The site on GlbO, a group 2 truncated hemoglobin from Actinomycetes, posed a mixed chemical problem. Nonpolar side chains on its helices lay beside loops bearing charged groups and exposed backbone, so a binder had to cover greasy surface without depriving polar atoms of partners. The candidate was a three-helix minibinder of 74 residues. Nothing was measured in a laboratory: every structure and outcome was a computed prediction.

Target sequence: MSSGEQTATSFYEAVGGAETFRRLVAAFYREVAADEILRPLYPEEDLGPAERRLRMFLEQYWGGPRTYSDERGHPRLRMRHMPFKVGPLERDAWLRCMRIAVAELEPEVLDDEHRKALLDYLEMAAHSLMNSPI

Starting binder sequence: GLEELEELLNQFRRFAEFSVMLLGAFSEEDLFDLMEQAREWLEERFGEDEEAREEIERRFERFERFFRRYYARQ

This is the structural model for those sequences.
């Protein structure tokens, strides 16, 4: 698990807790819903469960409490073909959607220091997961 | 050959990590169903080679352990 989980005073608490992460992730998924690159990666028309899963992860990473969802999974997917390709195009689309979402948070909610920390994490996470040997 | 298999395994790893951890796109149930389908597809293509079969099994065991831990901490 990442080292972002904290007790007592945390990034999560400092930026406004659950409400800030709700706004962030809702804005992100609003962008995803209209994005030609990312939207097709989601199997179902209702993005609500996906939004909740990502919000729970980000909250926990930044020091929020763990929460569990009891939502059922989607109908079984049928894989038609290998491969499952994601690369720089998907990374850049993800970062674009996230930067828009972060920009919707006011400086009173997300000051310069916390904004930089969040953006640095998002950049690192996107590049780290997509890295491969040359 | 084993080089092609390794590339496909890495493609699946990147897809699964991106989709689950960055996108939130799959519940645990959906991911594990997809992993089973991917494993079967790879075994059909490469499974007559015993070394390849062993590599598929080893890598999917690693994927399963990683993602079970990931979802357990949600």
């Amino acid at each position: 698990m990442s080292s972002g989980e904290q007790t007592a005073t945390s990034f999560y608490e400092a930026v406004g807790g659950a409400e800030t992460f709700r706004r962030l992730v809702a804005a992100f998924y609003r962008e995803v819903a209209a994005d030609e690159i990312l939207r097709p990666l989601y199997p179902e028309e209702d993005l609500g469960p996906a939004e909740r899963r990502l919000r729970m992860f980000l909250e926990q990473y930044w020091g929020g409490p763990r929460t569990y969802s009891d939502e059922r999974g989607h109908p079984r997917l049928r894989m038609r073909h290998m491969p499952f390709k994601v690369g720089p195009l998907e990374r850049d689309a993800w970062l674009r959607c996230m930067r828009i979402a972060v920009a919707e948070l006011e400086p009173e909610v997300l000051d310069d220091e916390h904004r930089k920390a969040l953006l640095d994490y998002l950049e690192m996470a996107a590049h780290s997961l997509m890295n491969s040997p040359i | 050959g084993l080089e092609e298999l390794e590339e496909l395994l890495n493609q699946f790893r990147r897809f699964a990590e991106f989709s689950v951890m960055l996108l939130g796109a799959f519940s645990e149930e959906d991911l594990f169903d997809l992993m089973e389908q991917a494993r079967e597809w790879l075994e059909e293509r490469f499974g007559e080679d015993e070394e390849a079969r062993e590599e598929i099994e080893r890598r999917f065991e690693r994927f399963e352990r990683f993602f079970r831990r990931y979802y357990a901490r949600q």

## Variant 1: L23Y + Q37M

L23Y + Q37M gave a large predicted loss against the start, the initial running best. Binder L23 had rested against target L41 and Y42, while binder Q37 had hydrogen-bonded to the backbone of target L77 and M79. Tyrosine added bulk and methionine removed an amide, but no reliable complex emerged, and either could have been responsible.

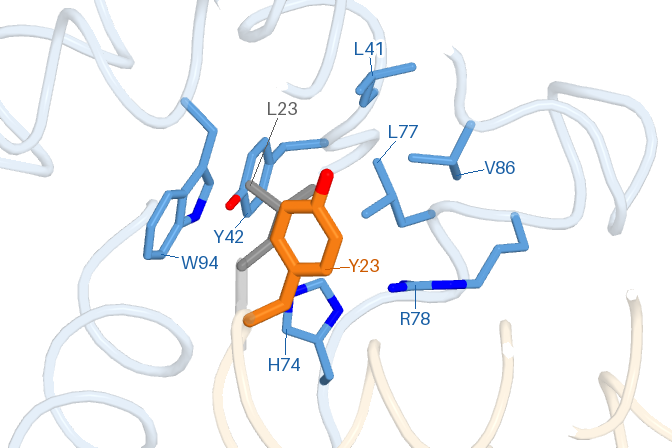
L23Y, with the old side chain gray, the new one orange, and target residues including L41, Y42 and W94 blue. Each close-up shows one of several predicted models, with close polar atoms joined by dashes; the description keeps to bonds found in a majority of the models.

## Variant 2: F18N

F18N also brought a large predicted loss. The binder's ring had nestled among target L38, L41, V86, E90 and W94. The variant could not be placed with confidence; a small polar amide was probably a poor filling for this mostly nonpolar pocket.

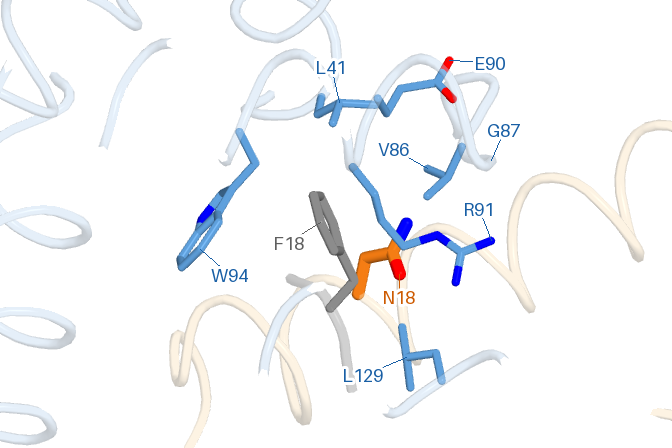
F18N with target L41, V86, E90 and W94.

## Variant 3: L22Y

A predicted loss followed L22Y. Leucine had touched target W94, A126 and L129, with its backbone hydrogen-bonded to W94. Tyrosine may have been too large or rigid for that space, though its placement was uncertain.

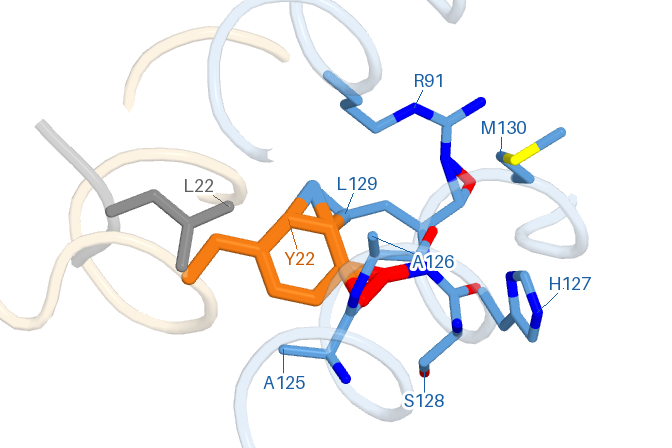
L22Y with target A125, A126 and L129.

## Variant 4: F18Y + S27R

Together, F18Y + S27R produced a predicted loss. One replacement added a hydroxyl to the ring beside target L41 and W94; the other put positive charge on a binder loop residue that had only grazed target R53. Hydroxyl burial and charge repulsion were both plausible costs, but the variant had no dependable pose.

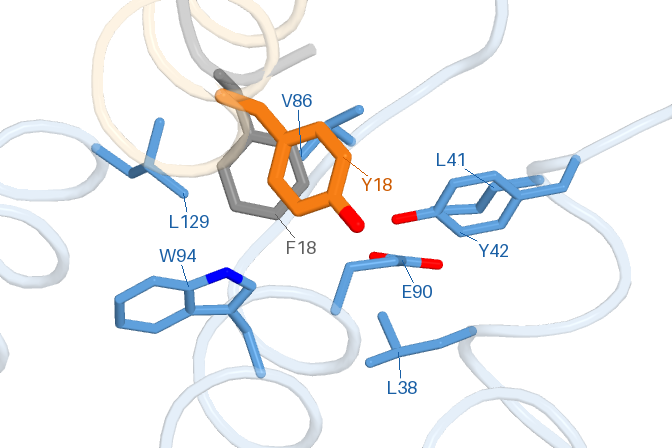
F18Y with target L38, L41, V86 and W94.

## Variant 5: S27T

S27T alone led to a predicted loss. The binding geometry became uncertain, which serine's marginal contact with target R53 did not explain. Threonine's branch may have disfavored the shape of the binder's loop.

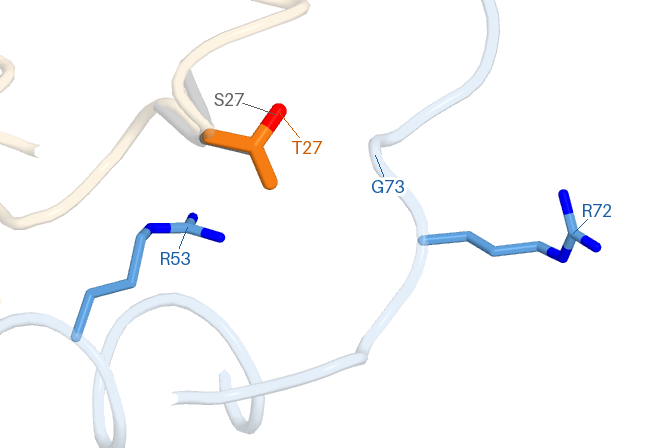
S27T laid onto the earlier design's pose, with target R53, R72 and G73.

## Variant 6: F18V + S27E

For F18V + S27E, the predicted loss was large. No trustworthy arrangement was found. Valine probably could not span the pocket between target L41 and W94 as phenylalanine had, although the glutamate in the binder's loop may have contributed.

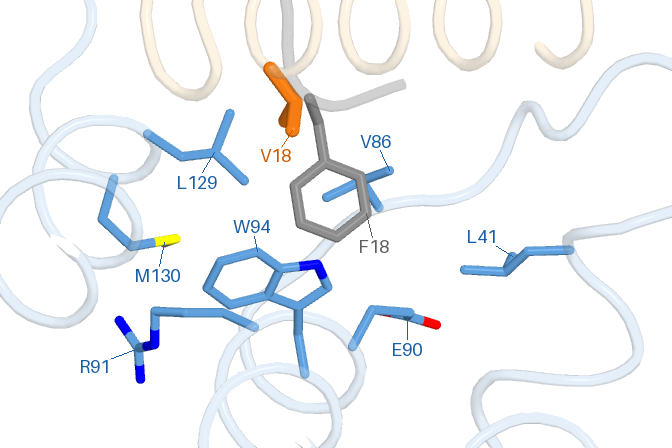
F18V with target L41, V86 and W94.

## Variant 7: F12V + L23I

F12V + L23I incurred a large predicted loss. Binder F12 had leaned on target M82, and the backbone of binder L23 had hydrogen-bonded to target Y29 and Y42. Isoleucine, branched closer to the backbone, might have disturbed those bonds, but the pose was unresolved and the two effects were inseparable.

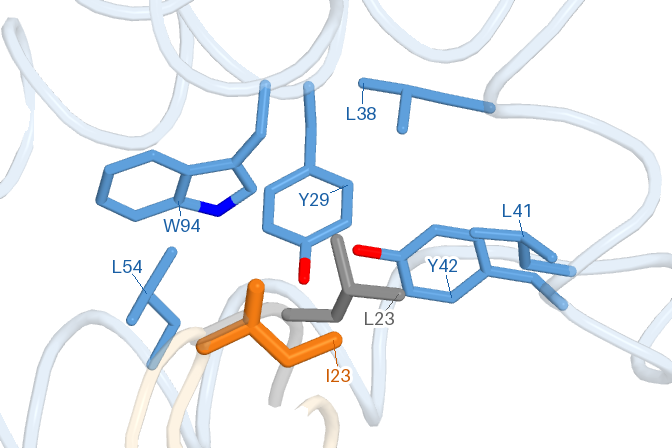
L23I with target Y29, L41 and Y42.

## Variant 8: D30Q

D30Q delivered a large predicted gain and became the running best. Aspartate had simply lain against target H74. Glutamine kept that contact, reached target L77, and hydrogen-bonded to target E44 and the backbone of P75; binder S27 also settled against target H74. The longer, neutral amide probably helped by donating hydrogen bonds where a carboxylate could not.

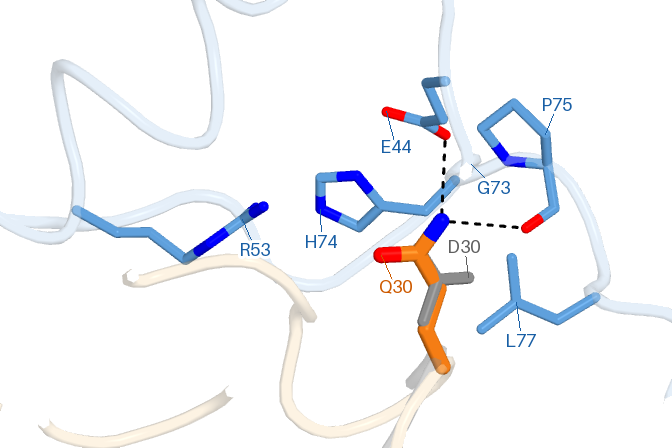
D30Q with target E44, H74, P75 and L77.

## Variant 9: L22G

On this new background, L22G caused a large predicted loss. Glycine removed the side chain that had covered target W94, A126 and L129, and the binder could no longer be positioned reliably. Lost nonpolar burial and a more flexible helix end were likely reasons.

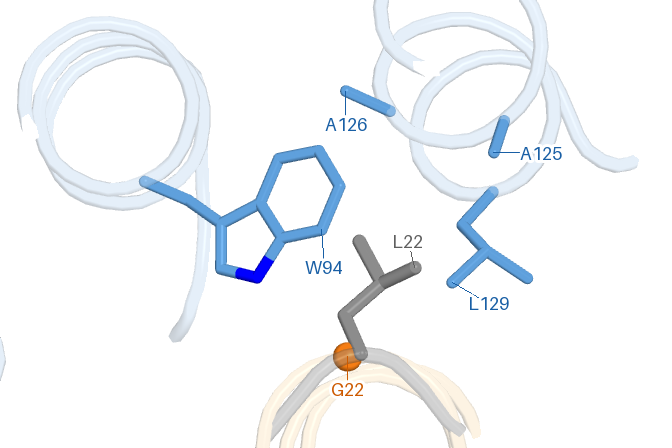
L22G laid onto the earlier design's pose, with target W94, A126 and L129.

## Variant 10: D33Q + R62M

D33Q + R62M yielded a predicted gain, and both were carried forward. Binder residue 33 traded a salt bridge with target R76 for packing against it and a hydrogen bond to the backbone of target L77. Binder residue 62 only brushed target I134, before and after. Elsewhere, binder F18 reached target M130, while binder Q30 lost its bond to target P75. Neither replacement could be credited alone.

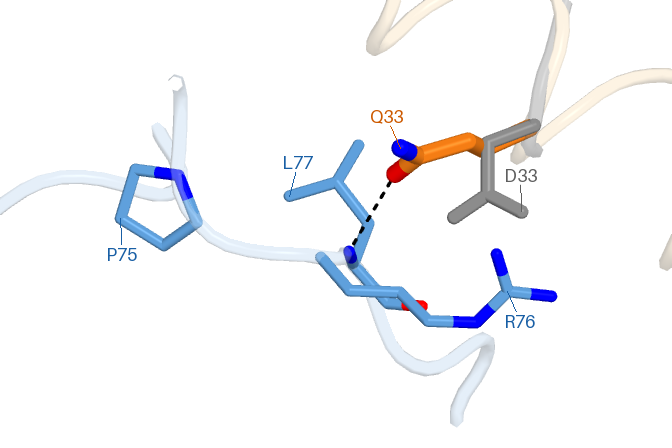
D33Q with target P75, R76 and L77.

## Variant 11: F26H + E29N

The result of F26H + E29N was a predicted loss. Histidine preserved the contact with target P43 and the backbone hydrogen bond to target R53, but let go of target L77, which binder L34 picked up. Binder Q30 also parted from target H74, while binder residue 29 stayed peripheral. The smaller, more polar ring may have covered the site less well, though it was not tested separately.

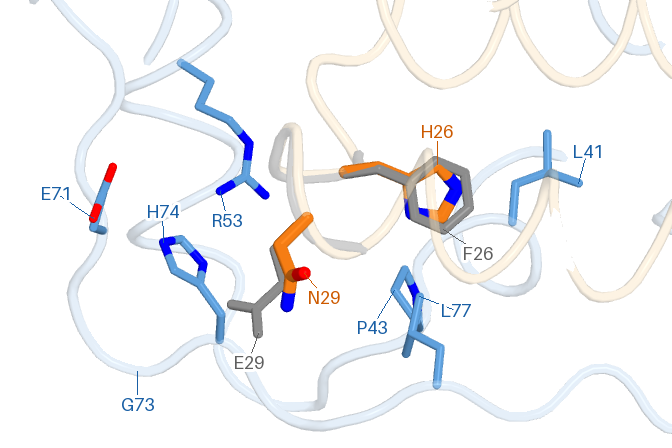
F26H + E29N with target P43, R53, H74 and L77.

## Variant 12: F12Y + L22F

F12Y + L22F registered a predicted loss. Binder residue 12 left target F84 and scarcely reached M82. Binder F22 retained target W94, A125 and A126 but lost L129, which met binder F18 instead. As with L22Y, a ring seemed to fit less well than leucine, although F12Y could have shared the cost.

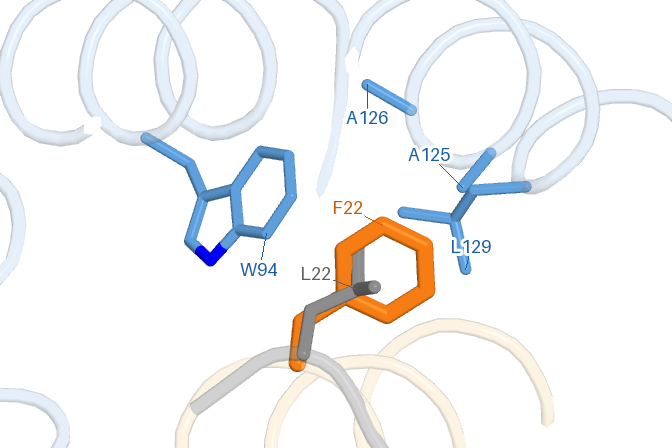
L22F with target W94, A125, A126 and L129.

## Variant 13: W41L

W41L left the prediction essentially unchanged and was not kept. Leucine still touched target M79 and exchanged M82 for H81, while binder F12 took up target M82. This patch apparently accommodated a smaller nonpolar side chain by rearranging its contacts.

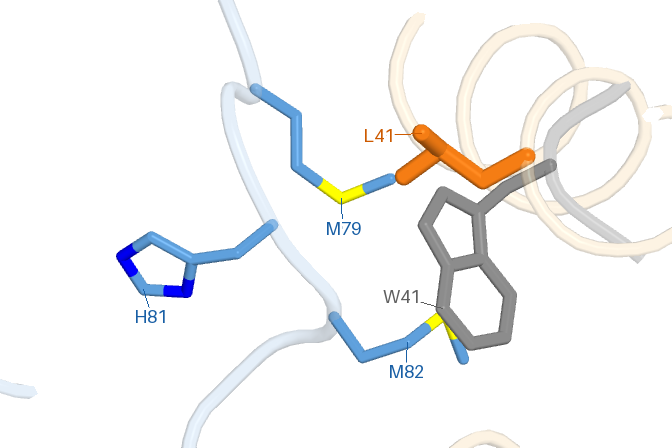
W41L with target M79, H81 and M82.

## Variant 14: A52G

A52G made no appreciable predicted difference, so alanine stayed. This position in the binder's third helix had no consistent contact with the target in either form.

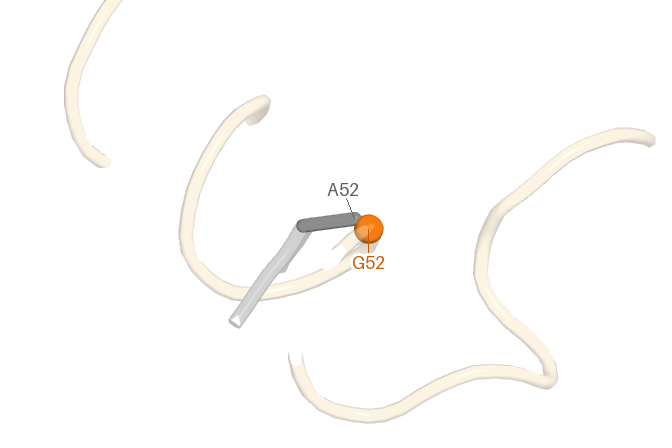
A52G, with no target residue close enough to be drawn.

## Variant 15: Y70F

With a predicted gain, Y70F joined the running best. Both rings lay against target F57, and binder Q74 lost a backbone hydrogen bond to target R66, so the contacts did not explain the benefit. Removing the hydroxyl may have made the ring easier to bury.

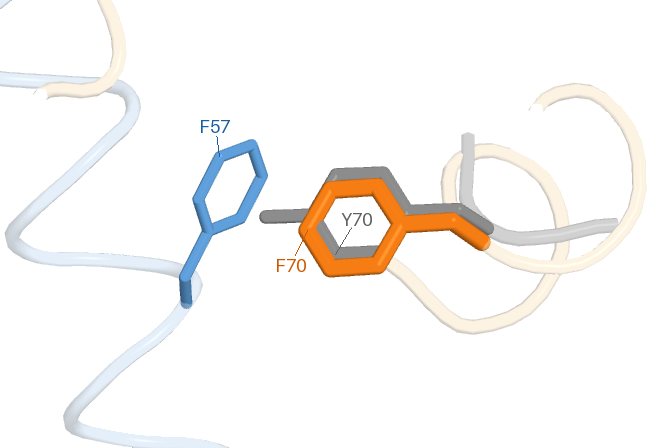
Y70F with target F57.

## Variant 16: L23F

L23F resulted in a large predicted loss. The ring reached target F28, Y29, V32, L38 and W94, but gave up L41 and the backbone hydrogen bond to Y42. Binder F26 lost its hold on target P43 and R53, and binder Q30 switched its hydrogen bond from target E44 to R53. The extra packing apparently came at the price of displacing the neighboring binder loop.

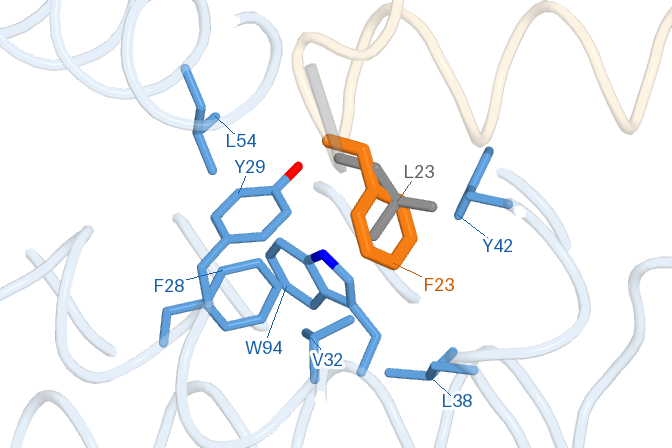
L23F with target F28, Y29, V32, Y42 and W94.

## Variant 17: Q33M

A large predicted loss accompanied Q33M. Glutamine had pressed against target R76 and hydrogen-bonded to the backbone of target L77; methionine hardly met either, and binder Q37 lost contact with target R78. Since the two side chains were similar in length, the amide was probably what mattered.

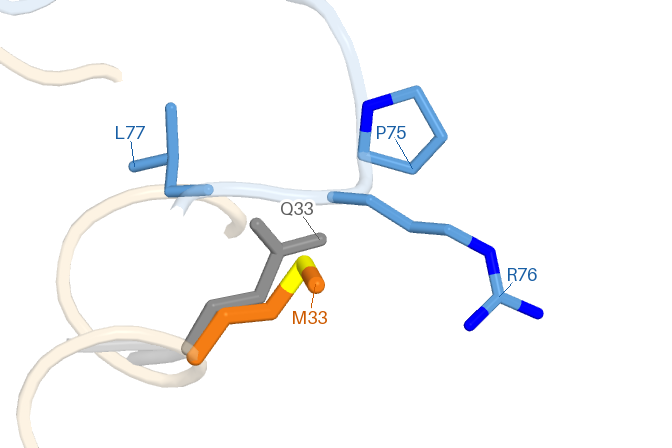
Q33M with target P75, R76 and L77.

## What the predictions favored

The best design overall carried D30Q + D33Q + R62M + Y70F, a large predicted gain over the start, and had a confidently modelled interface.

Final binder sequence: GLEELEELLNQFRRFAEFSVMLLGAFSEEQLFQLMEQAREWLEERFGEDEEAREEIERRFEMFERFFRRFYARQ

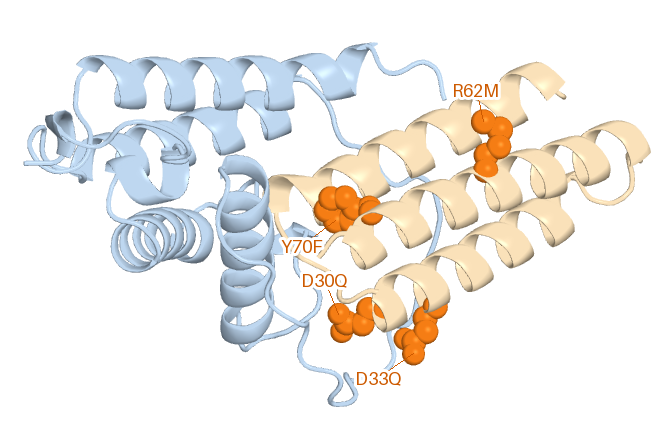
The final complex, with the target pale blue, the binder pale orange, and side chains differing from the start as orange spheres.

The predictions favored a closely fitted nonpolar core of binder F18, L22 and L23 against target L41, Y42, W94 and L129. Every variant that altered this trio fared worse, whether the new side chain was smaller, larger, more polar or differently branched. The adjoining binder loop did best with F26 and S27 intact.

Along the target's loops, the preference was for neutral amides: binder Q30 bonded to target E44, and binder Q33 and Q37 bonded to the backbone around target L77 and M79. Single replacements supported this at binder positions 30 and 33. Phenylalanine was preferred to tyrosine at binder position 70, opposite target F57, while position 41 accepted leucine as well as tryptophan. Above all, the predictions argued against shrinking the core, removing the amide at binder position 33, or adding bulk at the expense of backbone hydrogen bonds.